Reading the Interface of a Minibinder for a DUF2513 Protein

The starting design is a helical minibinder of 73 residues. It rests mainly through helices 1 and 4 on a loop-rich surface of its target, a DUF2513 domain-containing protein from Salinicoccus.

Target sequence: MHYSYDRNLEYKILYNVKHQLFPYPNTSMAEYDIRTVDFHMKLMEQKGLITLTPFDYDFYYSNIELTDAGETLLAEKAS

Starting design: SEEEELLRELAKRVIRKMDPNVKDPEAEIEKIIREGEGEEEGMADFTKKKYGEKYEWFAKVLGATLYRLVKLQ

Here is the predicted structure of the unmutated complex.
């Protein structure tokens, strides 16, 4: 399956990480397919916006944090 | 659907982490959904009460996973 990058989802992920609304994985993002959310999170880590600490196999992360770049992008989108 | 099947498998995996000897994890899923009234926090709270506070992280994961499953119905 091919995934397109959704800037609204990117913002929602940044927002949830910033406000510690992250239980695994994404209660405020239930309108998105869980695989789409995971695709964005992995790409956002590759882009240096967040860090992911895997806990178990697929889709589980025990810790997610914003980087300085992630904080900056979140602040820009909020204004 | 494919996402629905994935969510069920993830939920069963979490249940087995808390109770490796569960005989009918599908029945456990249905019980948790019923007792939590399909609400994420209710399902997590019921799970934590049933399996113990040492499983709080797993209970939260299960509540979130099952909430997404409920929303697909």
């Amino acid at each position: 399956m091919h995934y397109s990058y959704d800037r609204n989802l990117e913002y929602k992920i940044l927002y949830n990480v910033k406000h510690q609304l992250f239980p695994y994985p994404n209660t405020s993002m239930a309108e998105y397919d869980i695989r789409t959310v995971d695709f964005h999170m992995k790409l956002m880590e590759q882009k240096g916006l967040i860090t992911l600490t895997p806990f178990d196999y697929d889709f589980y992360y025990s810790n997610i944090e914003l980087t300085d770049a992630g904080e900056t992008l979140l602040a820009e989108k909020a204004s | 659907s494919e996402e629905e099947e994935l969510l069920r498998e993830l939920a069963k995996r979490v249940i087995r982490k808390m109770d490796p000897n569960v005989k009918d994890p599908e029945a456990e899923i249905e019980k948790i959904i019923r007792e939590g009234e399909g609400e994420e926090e209710g399902m997590a709270d019921f799970t934590k009460k049933k399996y113990g506070e040492k499983y709080e992280w797993f209970a939260k994961v299960l509540g979130a996973t099952l909430y997404r499953l409920v929303k697909l119905q």

On binder helix 1, E2 forms a salt bridge with target R35, and K17 forms one with target D56. Between them, L6, L7, L10 and V14 cover target I34, R35, F59 and Y60. From helix 3, E40 hydrogen bonds to target T27. On helix 4, W57 and F58 lie against target F55, V61 meets target Y60, and Y67 and R68 reach the loop around target A30.

All structures and binding effects here are model predictions, not experimental findings. Replacements always refer to the binder. Each mutant is built from and compared with the reference, the best design so far, and its replacements are kept only if it does better.

Problem: What does L10Y+F58L+K60W do to the starting design?

Solution: It is predicted to bind much more weakly. In the reference, L10 sits against target F59 and Y60, F58 meets target F55, and K60 has no steady partner. The model cannot place the mutant reliably, so crowding by the larger tyrosine is only one possible cause.

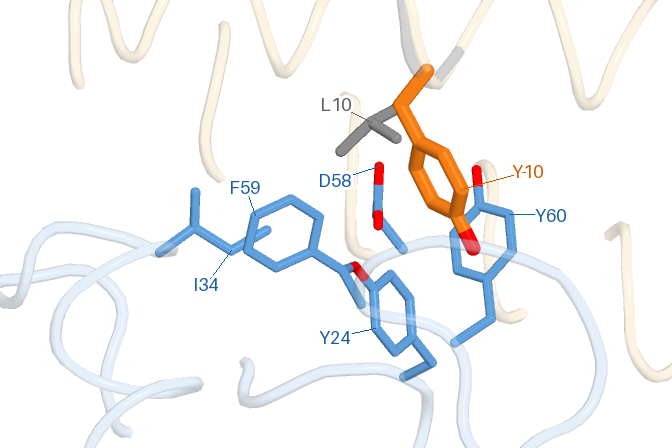
L10Y is overlaid on the reference pose near target F59 and Y60, with the old side chain gray, the new one orange and target residues blue. The close-ups each come from a single predicted structure, whose polar contacts are dashed; the text goes by what most predictions agree on, which may be fewer bonds.

Problem: How does E40Y+A64S+R68Q, on helices 3 and 4, fare?

Solution: The combination is computed to be highly unfavorable, and no dependable pose emerges. Binder R68 normally hydrogen bonds to the backbone of target M29 and Y32, which a shorter glutamine may not reach. The other replacements, both near target T27, could also contribute.

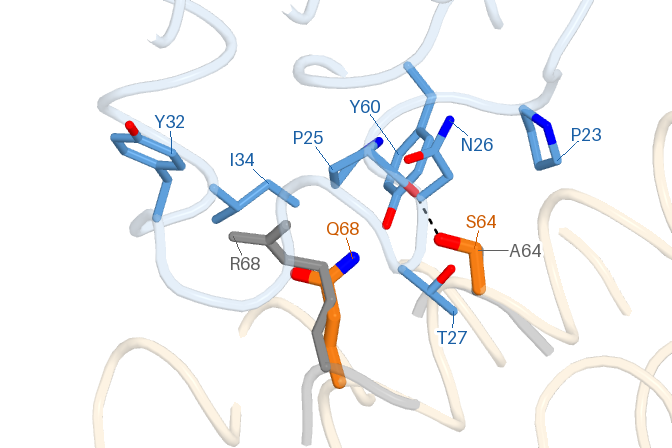
R68Q and A64S are shown with target P25, T27, Y32 and I34.

Problem: What follows when E2S+E3R+R13E rearranges the charges on helix 1?

Solution: By the model, binding becomes far less likely. Binder E3 lies near the like-charged target D33, so arginine looks attractive there, but serine cannot keep E2's salt bridge to target R35. With the mutant's placement uncertain, these effects cannot be weighed against the reversal at position 13.

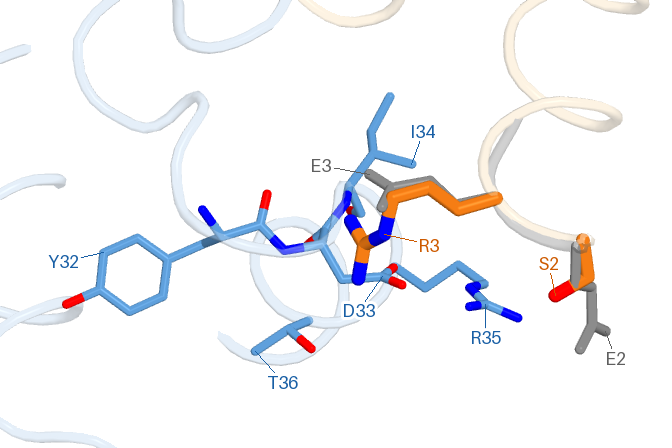
E3R and E2S are overlaid on the reference pose beside target D33 and R35.

Problem: Does E3D+E40Q+A64L help or hurt?

Solution: It is predicted to destabilize the complex greatly, leaving no clear pose. Shortening E3 may cost its hydrogen bond to the backbone of target I34, while leucine adds bulk where A64 grazes target P25 and T27. Neither idea is tested separately.

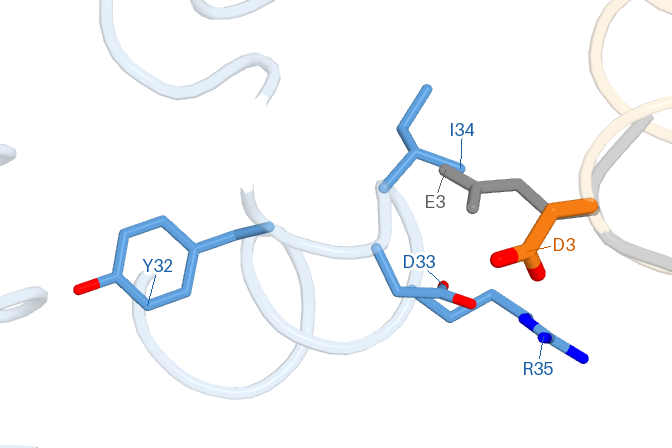
E3D is superimposed on the reference pose near target D33 and I34.

Problem: What is the effect of E3N+K17H+F58M?

Solution: Weaker binding is predicted. Asparagine removes a negative charge near target D33, but histidine is a poor substitute in K17's salt bridge to target D56, and methionine takes an aromatic ring away from target F55. This is inference, since the mutant's position is unresolved.

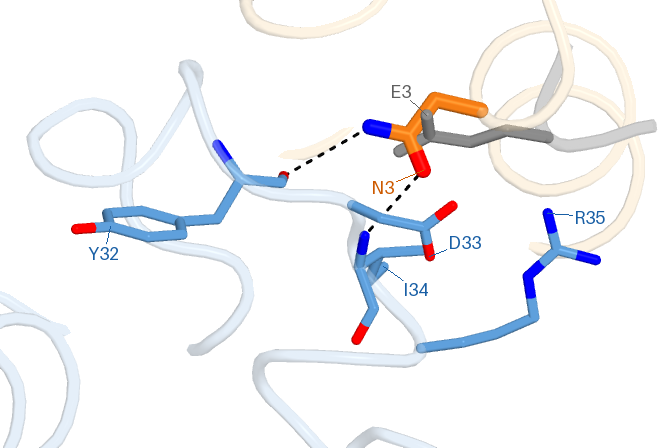
E3N appears with target D33, I34 and R35.

Problem: What does the single replacement E40F do on helix 3?

Solution: It is computed to be favorable, and this mutant becomes the reference. Glutamate's hydrogen bond to target T27 gives way to a ring lying against the same residue. Threonine offers a methyl group as well as a hydroxyl, and covering it may be worth more than a hydrogen bond that water can also supply.

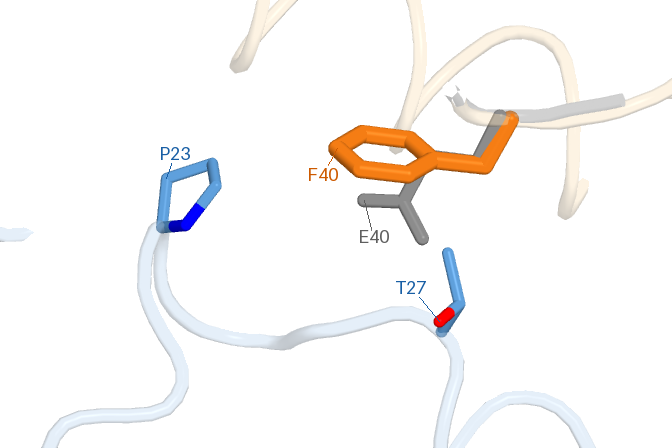
E40F is shown beside target P23 and T27.

Problem: With F40 in place, how does R68L on helix 4 compare?

Solution: The mutant is predicted to bind more weakly. Leucine still touches target A30, but gives up target I34 and the hydrogen bonds to the backbone of target M29 and Y32. Binder Y67 also leaves target A30. Added packing by L10 and V14 on target Y60 apparently fails to compensate.

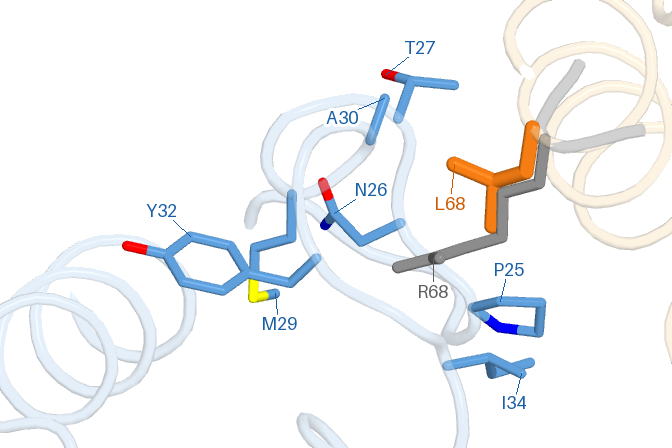
R68L is shown among target M29, A30, Y32 and I34.

Problem: What happens when E2Y+R13L+K60L replaces charged side chains with uncharged ones?

Solution: The model finds binding much less likely and settles on no arrangement. Tyrosine cannot reproduce E2's salt bridge to target R35. In the reference, R13 also leans on target Y57 and K60 brushes target P23, so the cost may be shared.

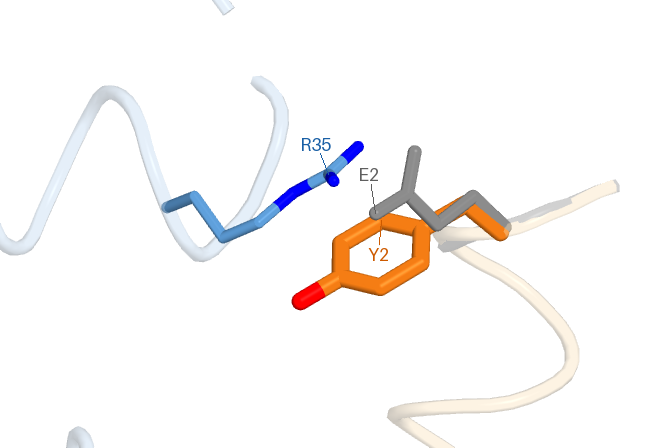
E2Y is overlaid on the reference pose next to target R35.

Problem: How does helix 4 respond to T65Y alone?

Solution: This replacement is computed to be strongly unfavorable. Threonine hydrogen bonds to target Y60, whereas tyrosine reaches target I34 and the backbone of target D58. Binder F58 also loses target F55. The large ring probably disturbs the fit of the helix, so new contacts need not mean a better interface.

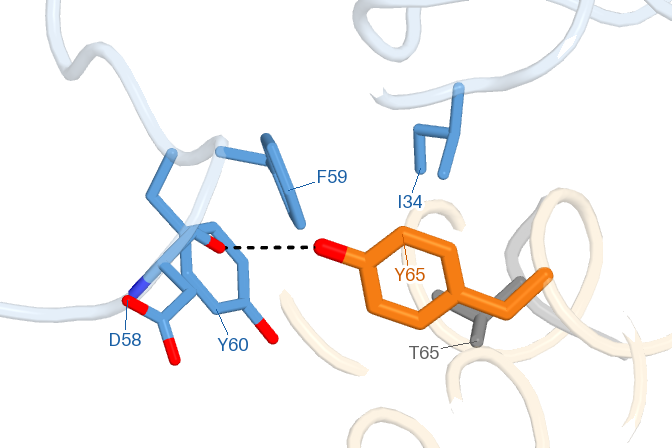
T65Y is drawn with target I34, D58, F59 and Y60.

Problem: What comes of E2S+E3L+L10F, all on helix 1?

Solution: Predicted binding is far weaker, with no trustworthy pose to inspect. The acidic partner of target R35 is again removed, and a ring may fit poorly where L10 meets target F59. Any relief of repulsion from target D33 seems insufficient.

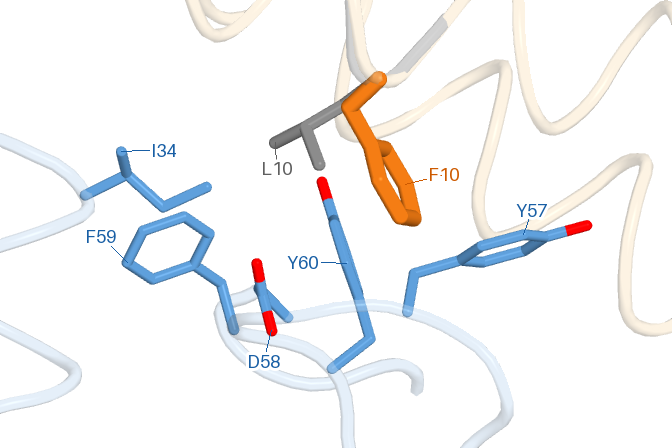
L10F is superimposed on the reference pose near target Y57, F59 and Y60.

Problem: Where does V14I+W57P+T65I stand against the reference?

Solution: It is far less likely to bind, by the model, and its docking is uncertain. Proline removes the broad ring that covers target F22 and F55, and may distort helix 4. Isoleucine at 65 lacks threonine's hydroxyl, the likely partner of target Y60.

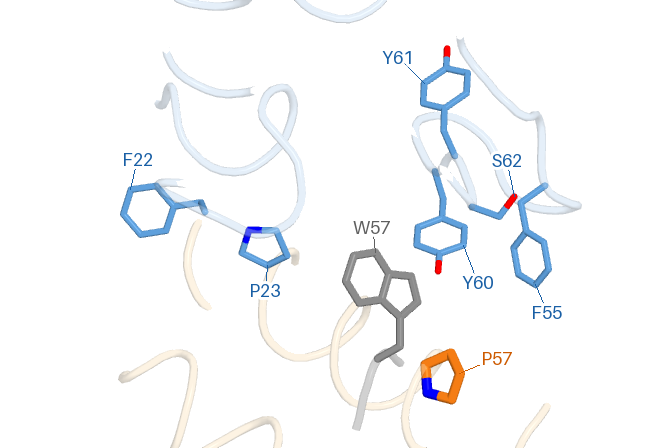
W57P is shown with target F22, F55 and S62.

Problem: What results from changing side-chain sizes along helix 1 with L6A+R13W+V14F?

Solution: A large destabilization of the complex is predicted. Alanine trims the leucine lying on target R35 and F59, while the new rings may compete for room beside target Y57. No reliable pose is available to confirm either explanation.

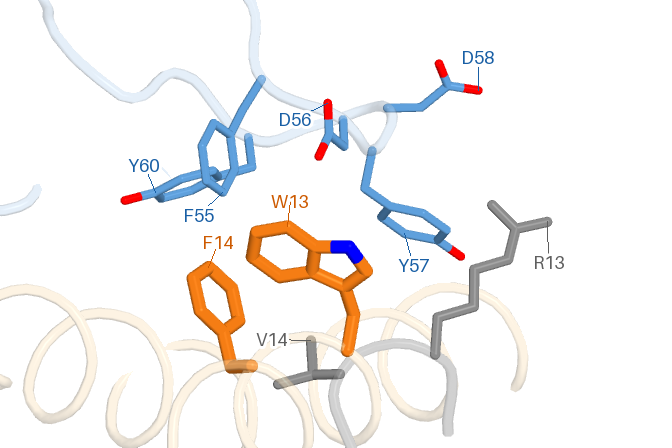
R13W and V14F appear with target D56, Y57 and D58.

Problem: How does K23E+W57M+A64D, in a loop and helix 4, perform?

Solution: It is predicted to bind more tightly and becomes the reference. Where alanine only skimmed the surface, D64 fits against target N26 and Y60 and hydrogen bonds to target Y60 and the T27 backbone. Binder T65 adds a backbone hydrogen bond with target Y60. M57 keeps target F22 and F55, and position 23 still has no steady contact. Aspartate is the likeliest contributor, though it is not isolated.

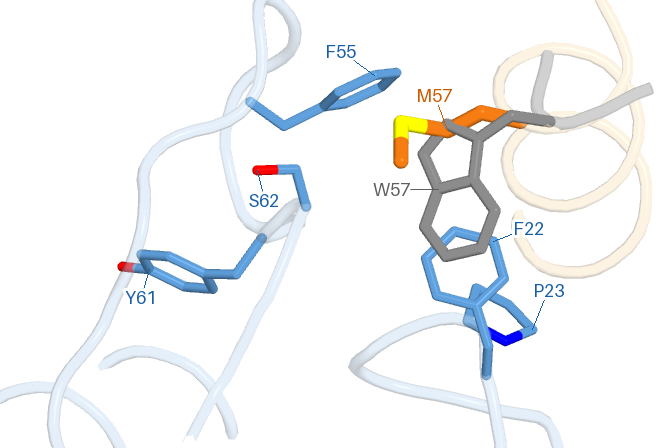
W57M is drawn beside target F22, P23 and F55.

Problem: What does R13K+M57R+F58H do to this new reference?

Solution: It is predicted to stabilize the complex, and all three replacements carry forward. R57 retains target F22 and F55 and adds a hydrogen bond to the backbone of target S62, as suits a long side chain with a polar tip. H58 keeps target F55, touches target D56 and hydrogen bonds to target Y57. Position 13 trades a salt bridge with target D58 for contact with target Y57. The credit cannot be divided among them.

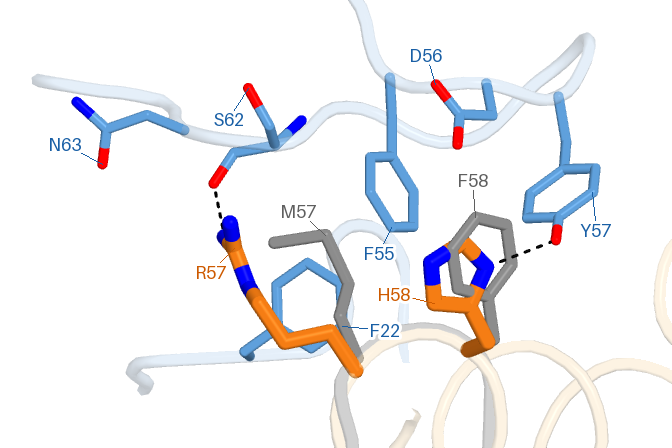
M57R and F58H are shown with target F22, F55, Y57 and S62.

Problem: Which way does L10Y+R57D+T65M move the design?

Solution: The change is computed to be unfavorable. D57 holds only target F22, losing target F55 and S62. M65 touches target Y60 without threonine's hydrogen bonds. Position 10 shifts from target Y57 and Y60 to target D58 and F59, and its new hydrogen bond seems not to repay these losses.

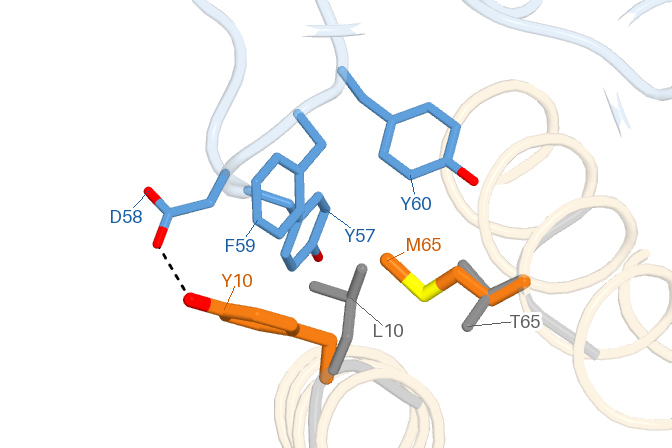
L10Y and T65M appear beside target Y57, D58, F59 and Y60.

Problem: What does R68L do now that D64 sits a helical turn away?

Solution: Binding is again predicted to weaken. Leucine keeps both target A30 and I34 this time, but loses arginine's hydrogen bonds to the backbone of target N26 and Y32. Binder F40 and K60 also slip off target P23. Together, the two R68L mutants suggest that this loop favors a hydrogen bond donor over packing alone.

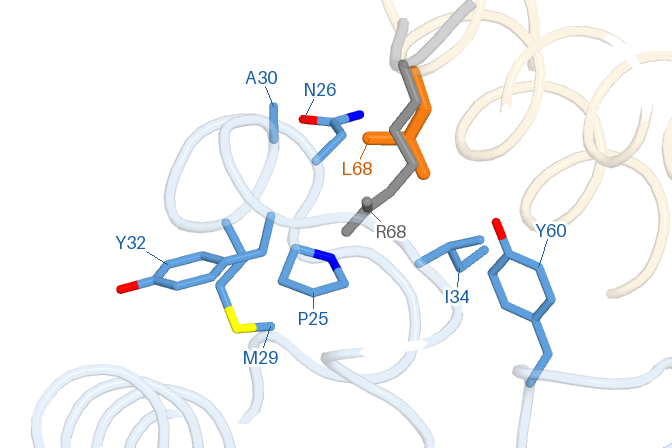
R68L is drawn with target N26, A30, Y32 and I34.

Problem: How do the aromatic replacements E3F+L7F+R57W fare?

Solution: By the model, this mutant is much less likely to bind. F3 stays on target D33 and F7 gains fuller contact with target I34, yet E2 and L6 lose their packing against target R35. W57 touches target P23, F55 and S62 but gives up target F22 and the backbone hydrogen bond. The added bulk may shift the helices.

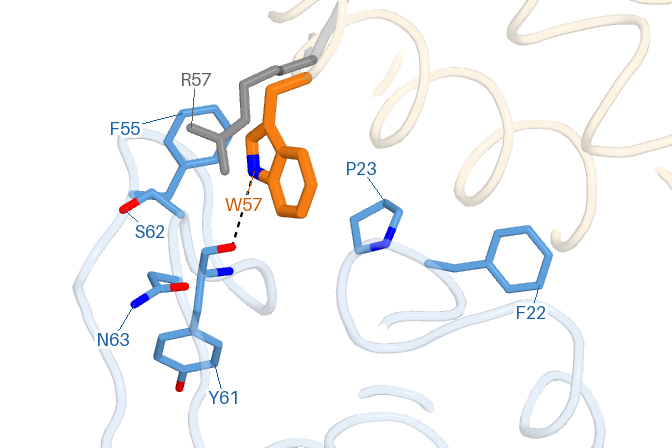
R57W is shown among target F22, P23, F55 and S62.

Problem: What is the outcome of L6A+D64L+R68F?

Solution: It is predicted to destabilize the complex severely. L64 and F68 lie against the target loop around T27 and A30, but neither side chain can hydrogen bond to it. A6 loses target F59 and scarcely reaches target R35. Lost polar contacts and lost packing probably both matter.

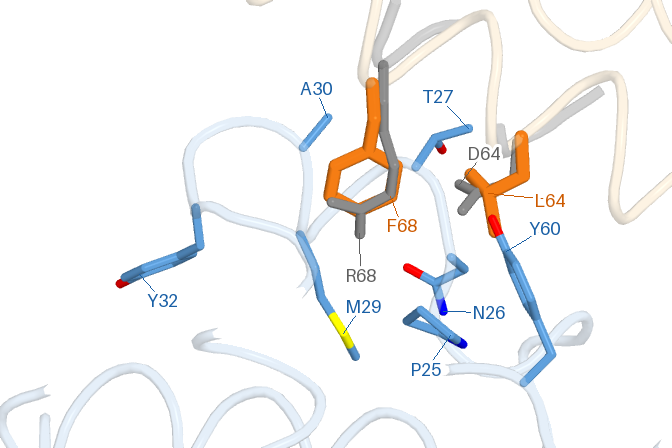
R68F and D64L appear with target N26, T27, A30 and Y60.

The best design overall is the starting sequence with R13K+K23E+E40F+W57R+F58H+A64D. It is predicted to bind much more tightly than the start, and its interface is modelled with confidence.

Final design: SEEEELLRELAKKVIRKMDPNVEDPEAEIEKIIREGEGEFEGMADFTKKKYGEKYERHAKVLGDTLYRLVKLQ

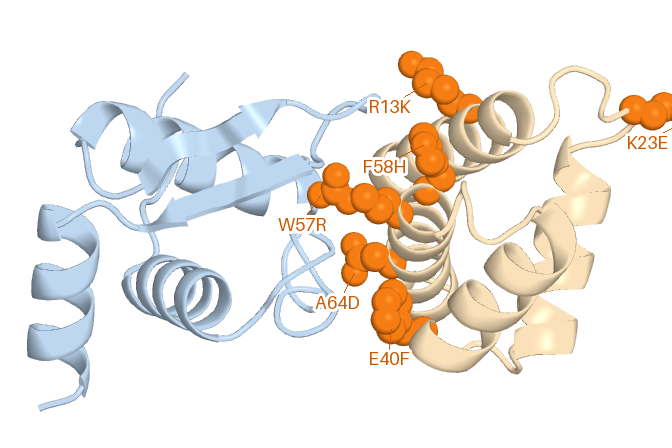
The final complex shows the target in pale blue and the binder in pale orange, with side chains that differ from the start as orange spheres.

The predictions favor a helix 4 that combines packing with hydrogen bonds to the target's loops. Single replacements give the clearest evidence: arginine at 68, which reaches the target backbone, is preferred to leucine, and a small threonine at 65, bonded to target Y60, is preferred to tyrosine. On helix 3, phenylalanine at 40 suits target T27 better than glutamate does. D64, R57 and H58 are supported only as members of combinations, but follow the helix 4 pattern, bonding to target T27 and Y60, S62, and Y57 respectively. Among them, nonpolar V61 covers the target's aromatic residues.

On helix 1, the favored design keeps aliphatic L6, L10 and V14 against target F59, Y60 and Y57, flanked by an acid at 2 for target R35 and a base at 17 for target D56. Every mutant that adds an aromatic ring to this helix, shortens L6 or removes either salt bridge fares worse, although always alongside other replacements. Above all, the predictions argue against trading the hydrogen-bonding side chains of helix 4 for hydrophobic bulk.